# Shaping an antibody Fv against a probable Fe(2+)-trafficking protein

The target was the probable Fe(2+)-trafficking protein of *Pseudomonas syringae* pv. *syringae*.

Target sequence (residues unprefixed): MTRTVMCRKYKEELPGLERAPYPGAKGEDIFNHVSQKAWADWQKHQTLLINERRLNMMNAEDRKFLQTEMDKFLSGEEYAQAEGYVPPEK

Starting Fv (heavy chain H: and light chain L:, each numbered sequentially): VH: QITLKESGPTLVKPTQTLTLTCTVSGFSLTSNHVHWIRQPPGKALEWLGVILYNGNTNYNAAFMSRLTITKDNSKNQVVLTMNNMDPVDTATYYCARSTLGDLYFDYWGQGTLVTVSS VL: DIQMTQSPSSLSASVGDRVTITCKASQDIDKFLAWYQQKPGKAPKLLIYDATNRATGVPDRFSGSGYGTDFTFTISSLQPEDIATYFCQQDYSIPLTFGQGTKLEIK

This is the structural model for those sequences.
Amino acid sequence: MTRTVMCRKYKEELPGLERAPYPGAKGEDIFNHVSQKAWADWQKHQTLLINERRLNMMNAEDRKFLQTEMDKFLSGEEYAQAEGYVPPEK
Amino acid sequence: QITLKESGPTLVKPTQTLTLTCTVSGFSLTSNHVHWIRQPPGKALEWLGVILYNGNTNYNAAFMSRLTITKDNSKNQVVLTMNNMDPVDTATYYCARSTLGDLYFDYWGQGTLVTVSS
Amino acid sequence: DIQMTQSPSSLSASVGDRVTITCKASQDIDKFLAWYQQKPGKAPKLLIYDATNRATGVPDRFSGSGYGTDFTFTISSLQPEDIATYFCQQDYSIPLTFGQGTKLEIK
């Protein structure tokens, strides 16, 4: 049995996540408006961004960048490609 | 449904090596980070280190000379090894999860008290 | 290392009171602050992340505010079940560090 959501990214009814991926309102928004497919696609893209742009998960600016890119990706807006990104100097 | 549980010895003698296992359920170790944090009796929490989704580790410099964190993704286990234990290392030890883009802890294990004494 | 200084270290209040706890970072940590509740013999529970966002299932009487170095955690109307120790934690940079805690009691 699979609950469905009107997926914000793909604009169609698709299977939803079984659980919110984040606590609070952030997680509820994703749970109610982002399909399993869109979430899986984001996770692949996130990994690509981290590796191609050499993001450091211990760096706050890199984490903020990923948070912003997640919002763009899941909304269907233009999102950053895995190219040309240079991490901020420490 | 998301759980973490610490297991291992509760009594260790000075100079011995502590090994603790964190067994997780309800999430994947390949898409989340797992941290080790301890709390000496009546004192503040101390972050020990993290093993990231990709297996890379980062340790608190105060402990890095005697601390190793490893994991087995297929067994859902994260292992803390801490060498040369001293009575000041007596504490409750926790494992905790953070998501890929965050370093706050949304789920914690129940903790295990480790006493270091002769 | 970023030092988190929390005040007060203990606090006694009555049911229905407004409770305020502060946390000061030794350097600018942007929004990267979390608040936890810990009851005796239990693990901490996340209440607030990113300074202001309530975690799932956290009652709206709990709130956080602040940015940079000065942060505030508020319980708008204290309930009996809120007896606990409360901690702040910065997640701006490693080592991740915690405030020393505020022990909250009901008079």

All structures and binding outcomes here were computed predictions, with nothing measured.

## CDR-H2 and CDR-H3 against the target's loops

Round 1 made the swap H:N58M in CDR-H2, where the asparagine rested against target M58. Predicted affinity fell below that of the parent, the best design so far, which stayed in place. The variant could not be confidently positioned on the target, so no contacts explained the loss.

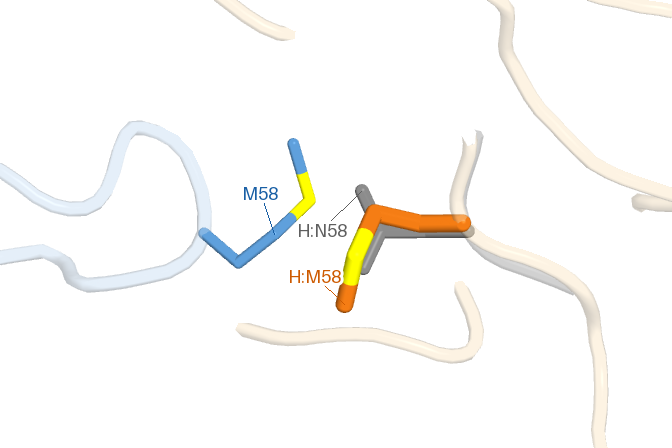
H:N58M beside target M58, with the old side chain in gray, the new one in orange and the target in blue. These views use one predicted model apiece and draw its polar contacts as dashes; the discussion ignores those that don't recur across predictions.

Round 2 tried H:T99G, removing a CDR-H3 side chain that lay against Y22. The variant showed no real change in computed affinity and was set aside. Glycine made no steady contact, and contacts with R19, G24 and Q67 disappeared elsewhere. New ones with I50 and N51 may have compensated.

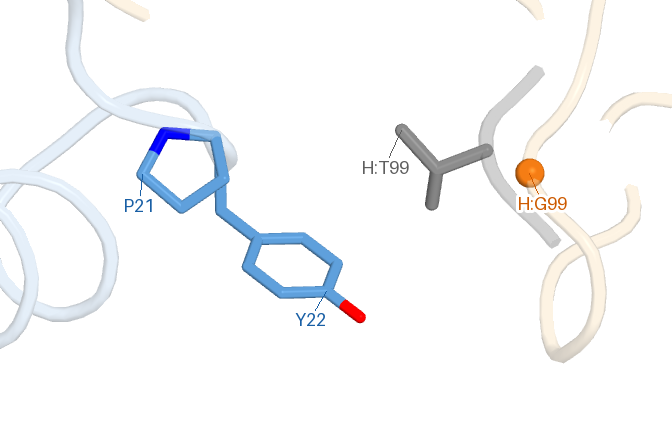
H:T99G with target P21 and Y22.

Round 3 introduced H:T99Q/H:L100Q at the CDR-H3 residues touching Y22 and Q46, respectively. In the prediction, this variant performed worse than the parent. The glutamines hydrogen-bonded to the P21 backbone and Q46, while H:D102 lost its bond to Q67. Burying polar groups means stripping water from them, a cost the new bonds perhaps failed to repay.

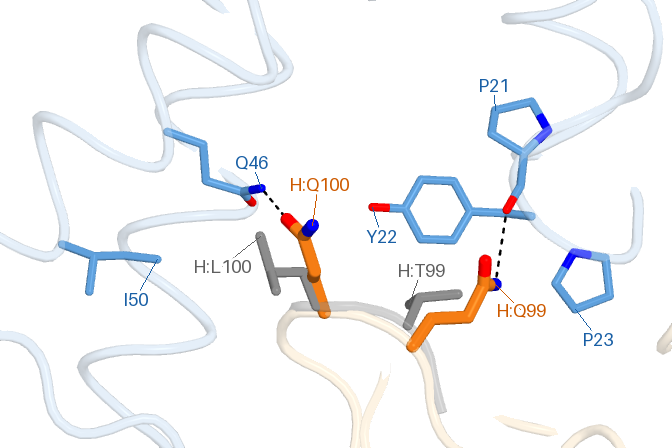
H:T99Q/H:L100Q among target P21, Y22, P23, Q46 and I50.

## Heavy and light loops around K64, P23 and Q46

Round 4 combined H:S31L/L:K31D. The CDR-H1 serine grazed Q43, and the CDR-L1 lysine hydrogen-bonded to Q67. The pair was predicted to be slightly beneficial for binding and became the parent.

L:D31 formed a salt bridge with K64 on a target helix, H:L31 still only grazed Q43, and H:Y53 settled against I50. Replacing a positive charge with a negative one near K64 was a plausible source of the gain, though neither swap was tested alone.

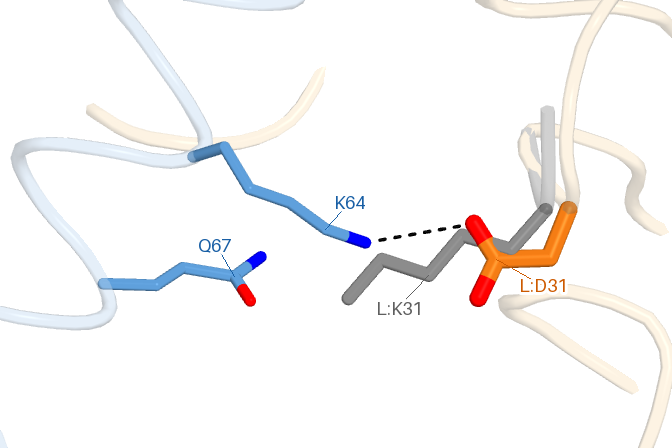
L:K31D with target K64 and Q67.

Round 5 tested H:R97W/L:T56V. The CDR-H3 arginine scarcely reached P21, and the CDR-L2 threonine hydrogen-bonded to the G24 backbone. This binder was expected to bind about as strongly as the parent and was not kept. Tryptophan remained peripheral, while valine leaned on P23, as did H:Y104 and H:D106. The added packing may have offset the lost hydrogen bond.

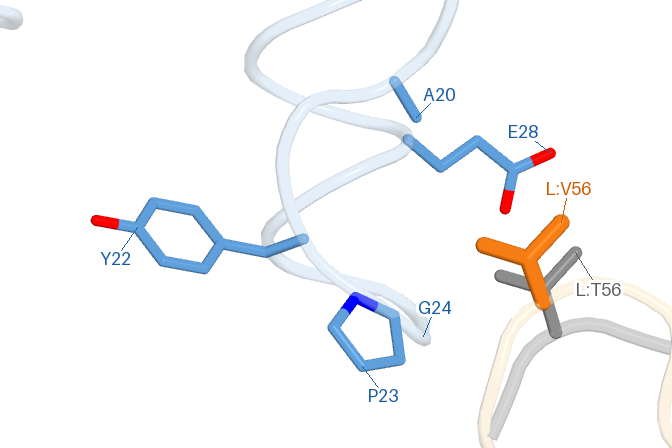
L:T56V near target Y22, P23 and G24.

Round 6 made H:T99S/H:L100H in CDR-H3, where threonine met Y22 and leucine now met both Q46 and I50. Modelled affinity stood below the parent's. Serine bonded to the P21 backbone, and histidine touched W39 and hydrogen-bonded to Y22, Q43 and Q46, but neither it nor H:Y53 held I50. As in round 3, extra hydrogen bonds seemed a poor trade for nonpolar contact, though the swaps' separate effects were unknown.

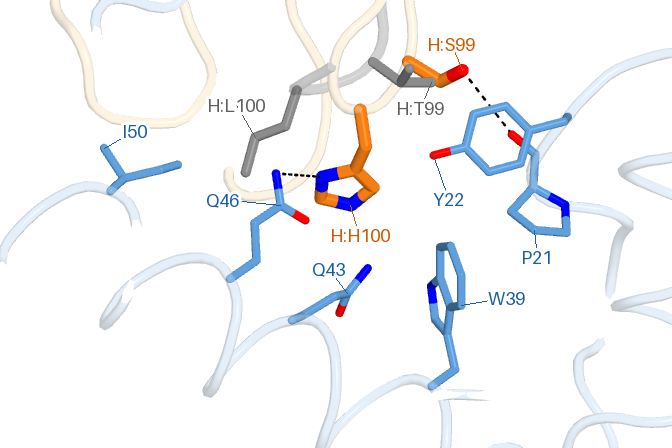
H:T99S/H:L100H among target P21, Y22, W39, Q43, Q46 and I50.

Round 7 paired H:L31N/L:T56Y, replacing the leucine near Q43 and the threonine bonded to G24. The computed result was a loss in affinity. Asparagine bonded to T47, and tyrosine reached E18 and R19. The whole pose shifted, bringing H:R97 near the similarly positive R19 and breaking the hydrogen bonds from H:D102 to Q67 and L:Y49 to P23. That disruption probably outweighed the new contacts.

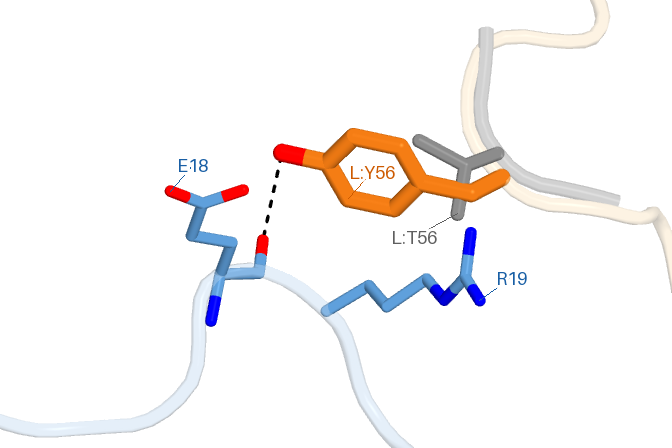
L:T56Y with target E18 and R19, the old binder laid onto the new pose.

## The CDR3 loops along the R63 helix

Round 8 tried L:D91Y in CDR-L3, where the aspartate's backbone hydrogen-bonded to R63. The variant performed on par with the parent in the model and was dropped. Tyrosine kept the same bond, which likely explained the tolerance, since a backbone contact can survive a very different side chain.

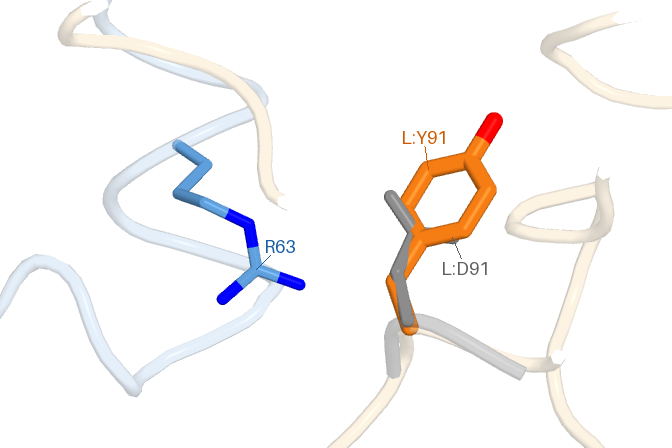
L:D91Y beside target R63.

Round 9 made H:D102G, removing the CDR-H3 aspartate that hydrogen-bonded to Q67. The swap was predicted to be roughly neutral for binding, and the parent stayed. Glycine only brushed R63, and L:Y92 lost its backbone bond to that residue. Although H:D106 gained contact with P23, the contacts did not clearly explain why these losses were tolerated.

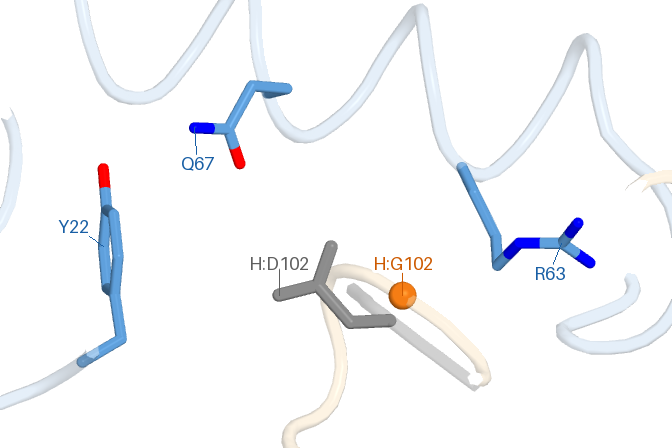
H:D102G with target Y22, R63 and Q67.

## The patch from I50 to A60, and the rim at R19

Round 10 combined H:H33F/H:Y53I. The CDR-H1 histidine skimmed M57, and the CDR-H2 tyrosine lay against I50. This binder was expected to bind about as well as the parent and was not adopted. Phenylalanine and H:L100 both engaged M57, while isoleucine found no steady partner and H:D102 lost its bond to Q67. Gains and losses may have cancelled.

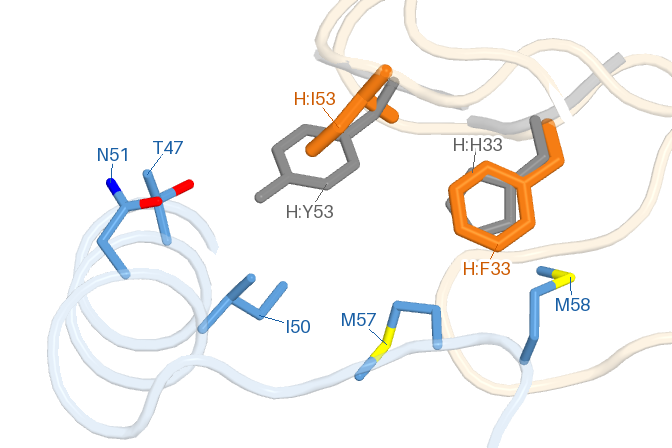
H:H33F/H:Y53I near target I50, N51, M57 and M58.

Round 11 tested H:G26Y/L:Y92F. The CDR-H1 glycine hardly touched R19, while the CDR-L3 tyrosine rested on A60 and bonded to R63 through its backbone. Predicted affinity stood level with that of the parent, which was retained. H:Y26 stayed marginal, and L:F92 preserved both contacts, suggesting that the hydroxyl of L:Y92 was dispensable.

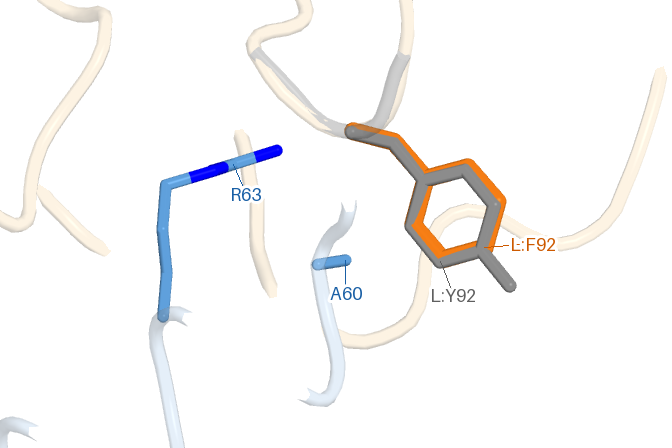
L:Y92F with target A60 and R63.

Round 12 made L:I94M in CDR-L3, where isoleucine pressed against target M58. The prediction was a large loss in affinity. No reliable pose emerged, leaving the cause uncertain. One possibility was that this spot needed the compact, branched shape of isoleucine, which the longer and more flexible methionine could not supply.

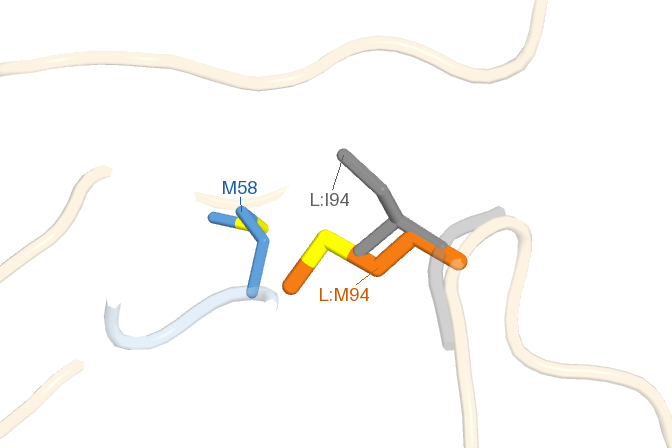
L:I94M beside target M58.

## Around Y22, P23 and I50

Round 13 tried H:T99L, replacing the CDR-H3 threonine against Y22. In the prediction, the variant performed far better than the parent and took its place. Leucine met the same Y22, with no contacts gained or lost elsewhere, so its larger nonpolar surface probably fitted the aromatic ring better. That reading suited the earlier rounds: threonine could be removed at little net cost, and polar glutamine and serine had appeared only in pairs predicted to bind more weakly.

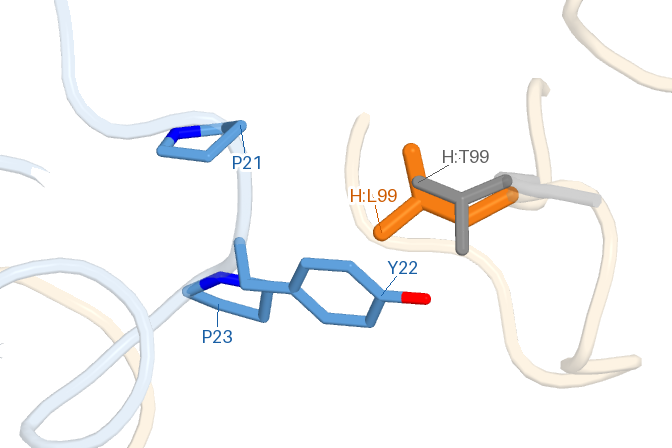
H:T99L with target P21, Y22 and P23.

Round 14 introduced L:R54Y in CDR-L2, where arginine made only glancing contact with G24 and A25. The swap was predicted to be detrimental to binding relative to the new parent. Tyrosine stayed at the fringe, and L:L46 gained contact with P23. Neither observation explained the decline.

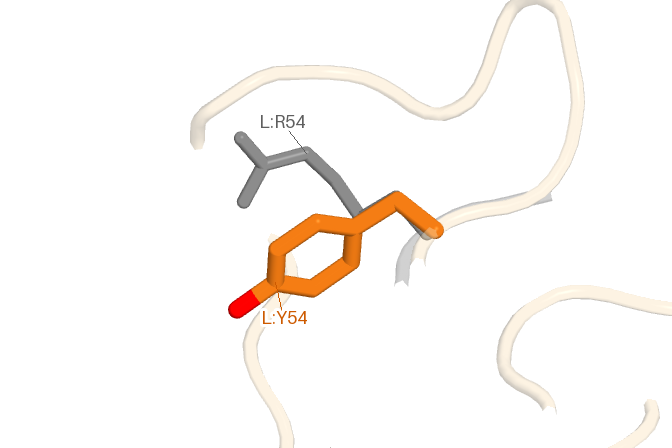
L:R54Y, with no target residue close enough to be drawn.

Round 15 made H:G101D in CDR-H3, where glycine hydrogen-bonded to Q67 through its backbone. This binder was expected to bind more strongly than the parent and was carried forward. Aspartate kept that bond, added one to Y22 and nestled against both Y22 and Q67. It likely helped by filling unused space between the target's loop and helix without sacrificing an existing contact.

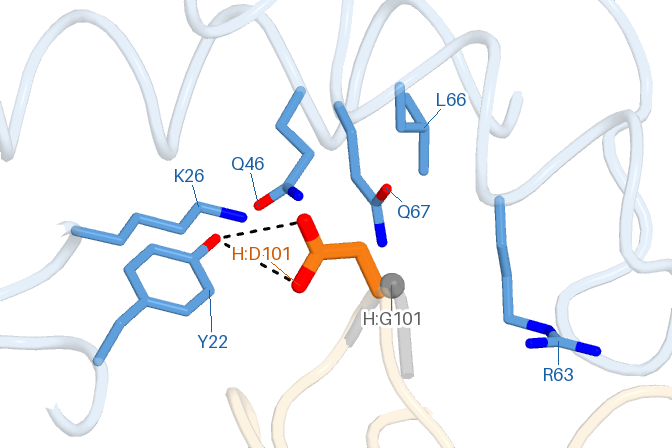
H:G101D among target Y22, K26, Q46, R63, L66 and Q67.

Round 16 tested H:Y53M at the CDR-H2 tyrosine covering I50. Computed affinity dropped below the parent's. Methionine made no lasting contact, although H:L100 reached M57. Isoleucine had also lost I50 in round 10, where the accompanying H:H33F may have masked the cost. The broad aromatic ring seemed better able to reach this helix.

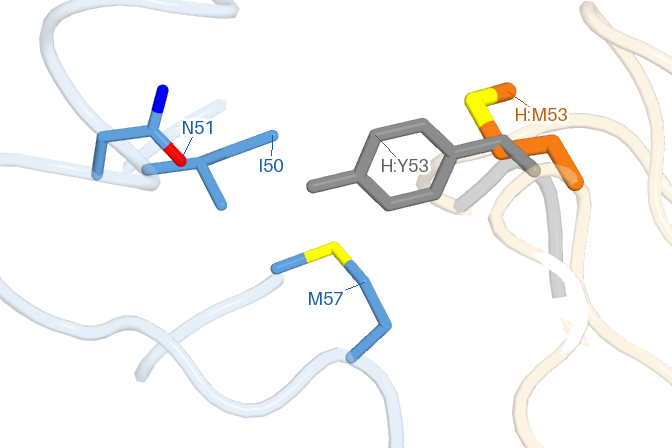
H:Y53M with target I50, N51 and M57.

Round 17 tried L:A55M in CDR-L2, where alanine lightly touched P23 and G24. The variant showed a large loss in predicted affinity and was rejected. Methionine pressed on P23, and H:D101 gained a salt bridge with K26. However, H:D101 lost its packing against Y22, H:Y104 left P23, and L:Y49 lost its bond to the P23 backbone. The extra bulk probably crowded a loop that was already well seated.

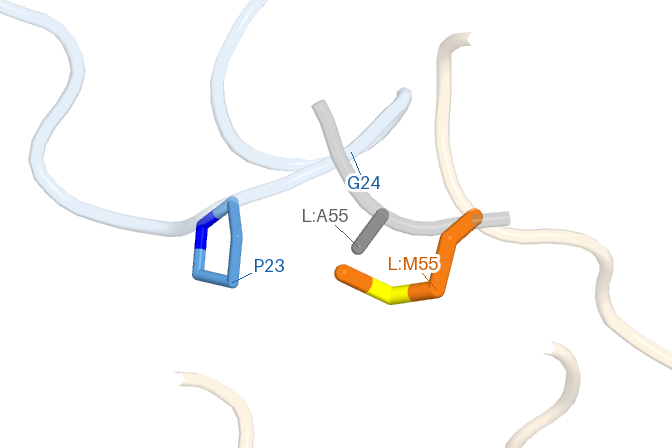
L:A55M beside target P23 and G24.

## The whole interface

The best design was the parent established in round 15. It carried H:S31L/H:T99L/H:G101D/L:K31D and was predicted to bind far better than the start, with a confidently modelled interface.

Final sequence: VH: QITLKESGPTLVKPTQTLTLTCTVSGFSLTLNHVHWIRQPPGKALEWLGVILYNGNTNYNAAFMSRLTITKDNSKNQVVLTMNNMDPVDTATYYCARSLLDDLYFDYWGQGTLVTVSS VL: DIQMTQSPSSLSASVGDRVTITCKASQDIDDFLAWYQQKPGKAPKLLIYDATNRATGVPDRFSGSGYGTDFTFTISSLQPEDIATYFCQQDYSIPLTFGQGTKLEIK

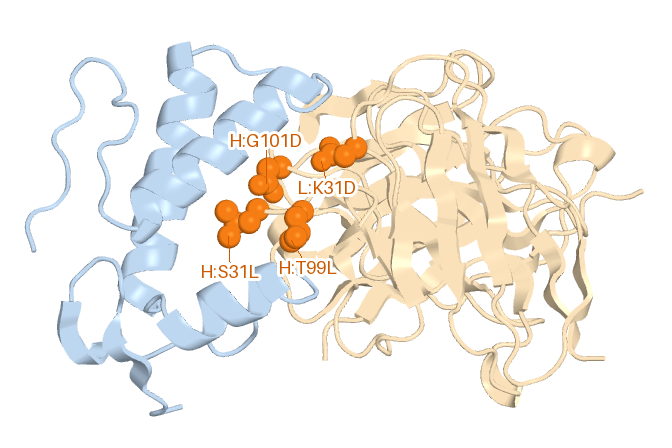
The final complex, with the target in pale blue, the binder in pale orange and the side chains that differ from the start as orange spheres.

The predictions favored a binder that held Y22 with CDR-H3, using a nonpolar leucine at H:99 and a short, hydrogen-bonding aspartate at H:101. They also favored keeping tyrosine at H:53 against I50, and asparagine at H:58 and branched isoleucine at L:94 against target M58. Leucine at H:100 and a negative charge at L:31, facing K64, had support only from paired swaps. The backbone bonds from L:91 and L:92 to R63 tolerated the side chains tried there.

The predictions argued against methionine at H:53, H:58 or L:94, against added bulk at L:55 or tyrosine at L:54, and against polar pairs at H:99 and H:100. New hydrogen bonds alone were a poor guide. The clearest predicted gains came from side chains that fitted against Y22 while leaving the surrounding contacts intact.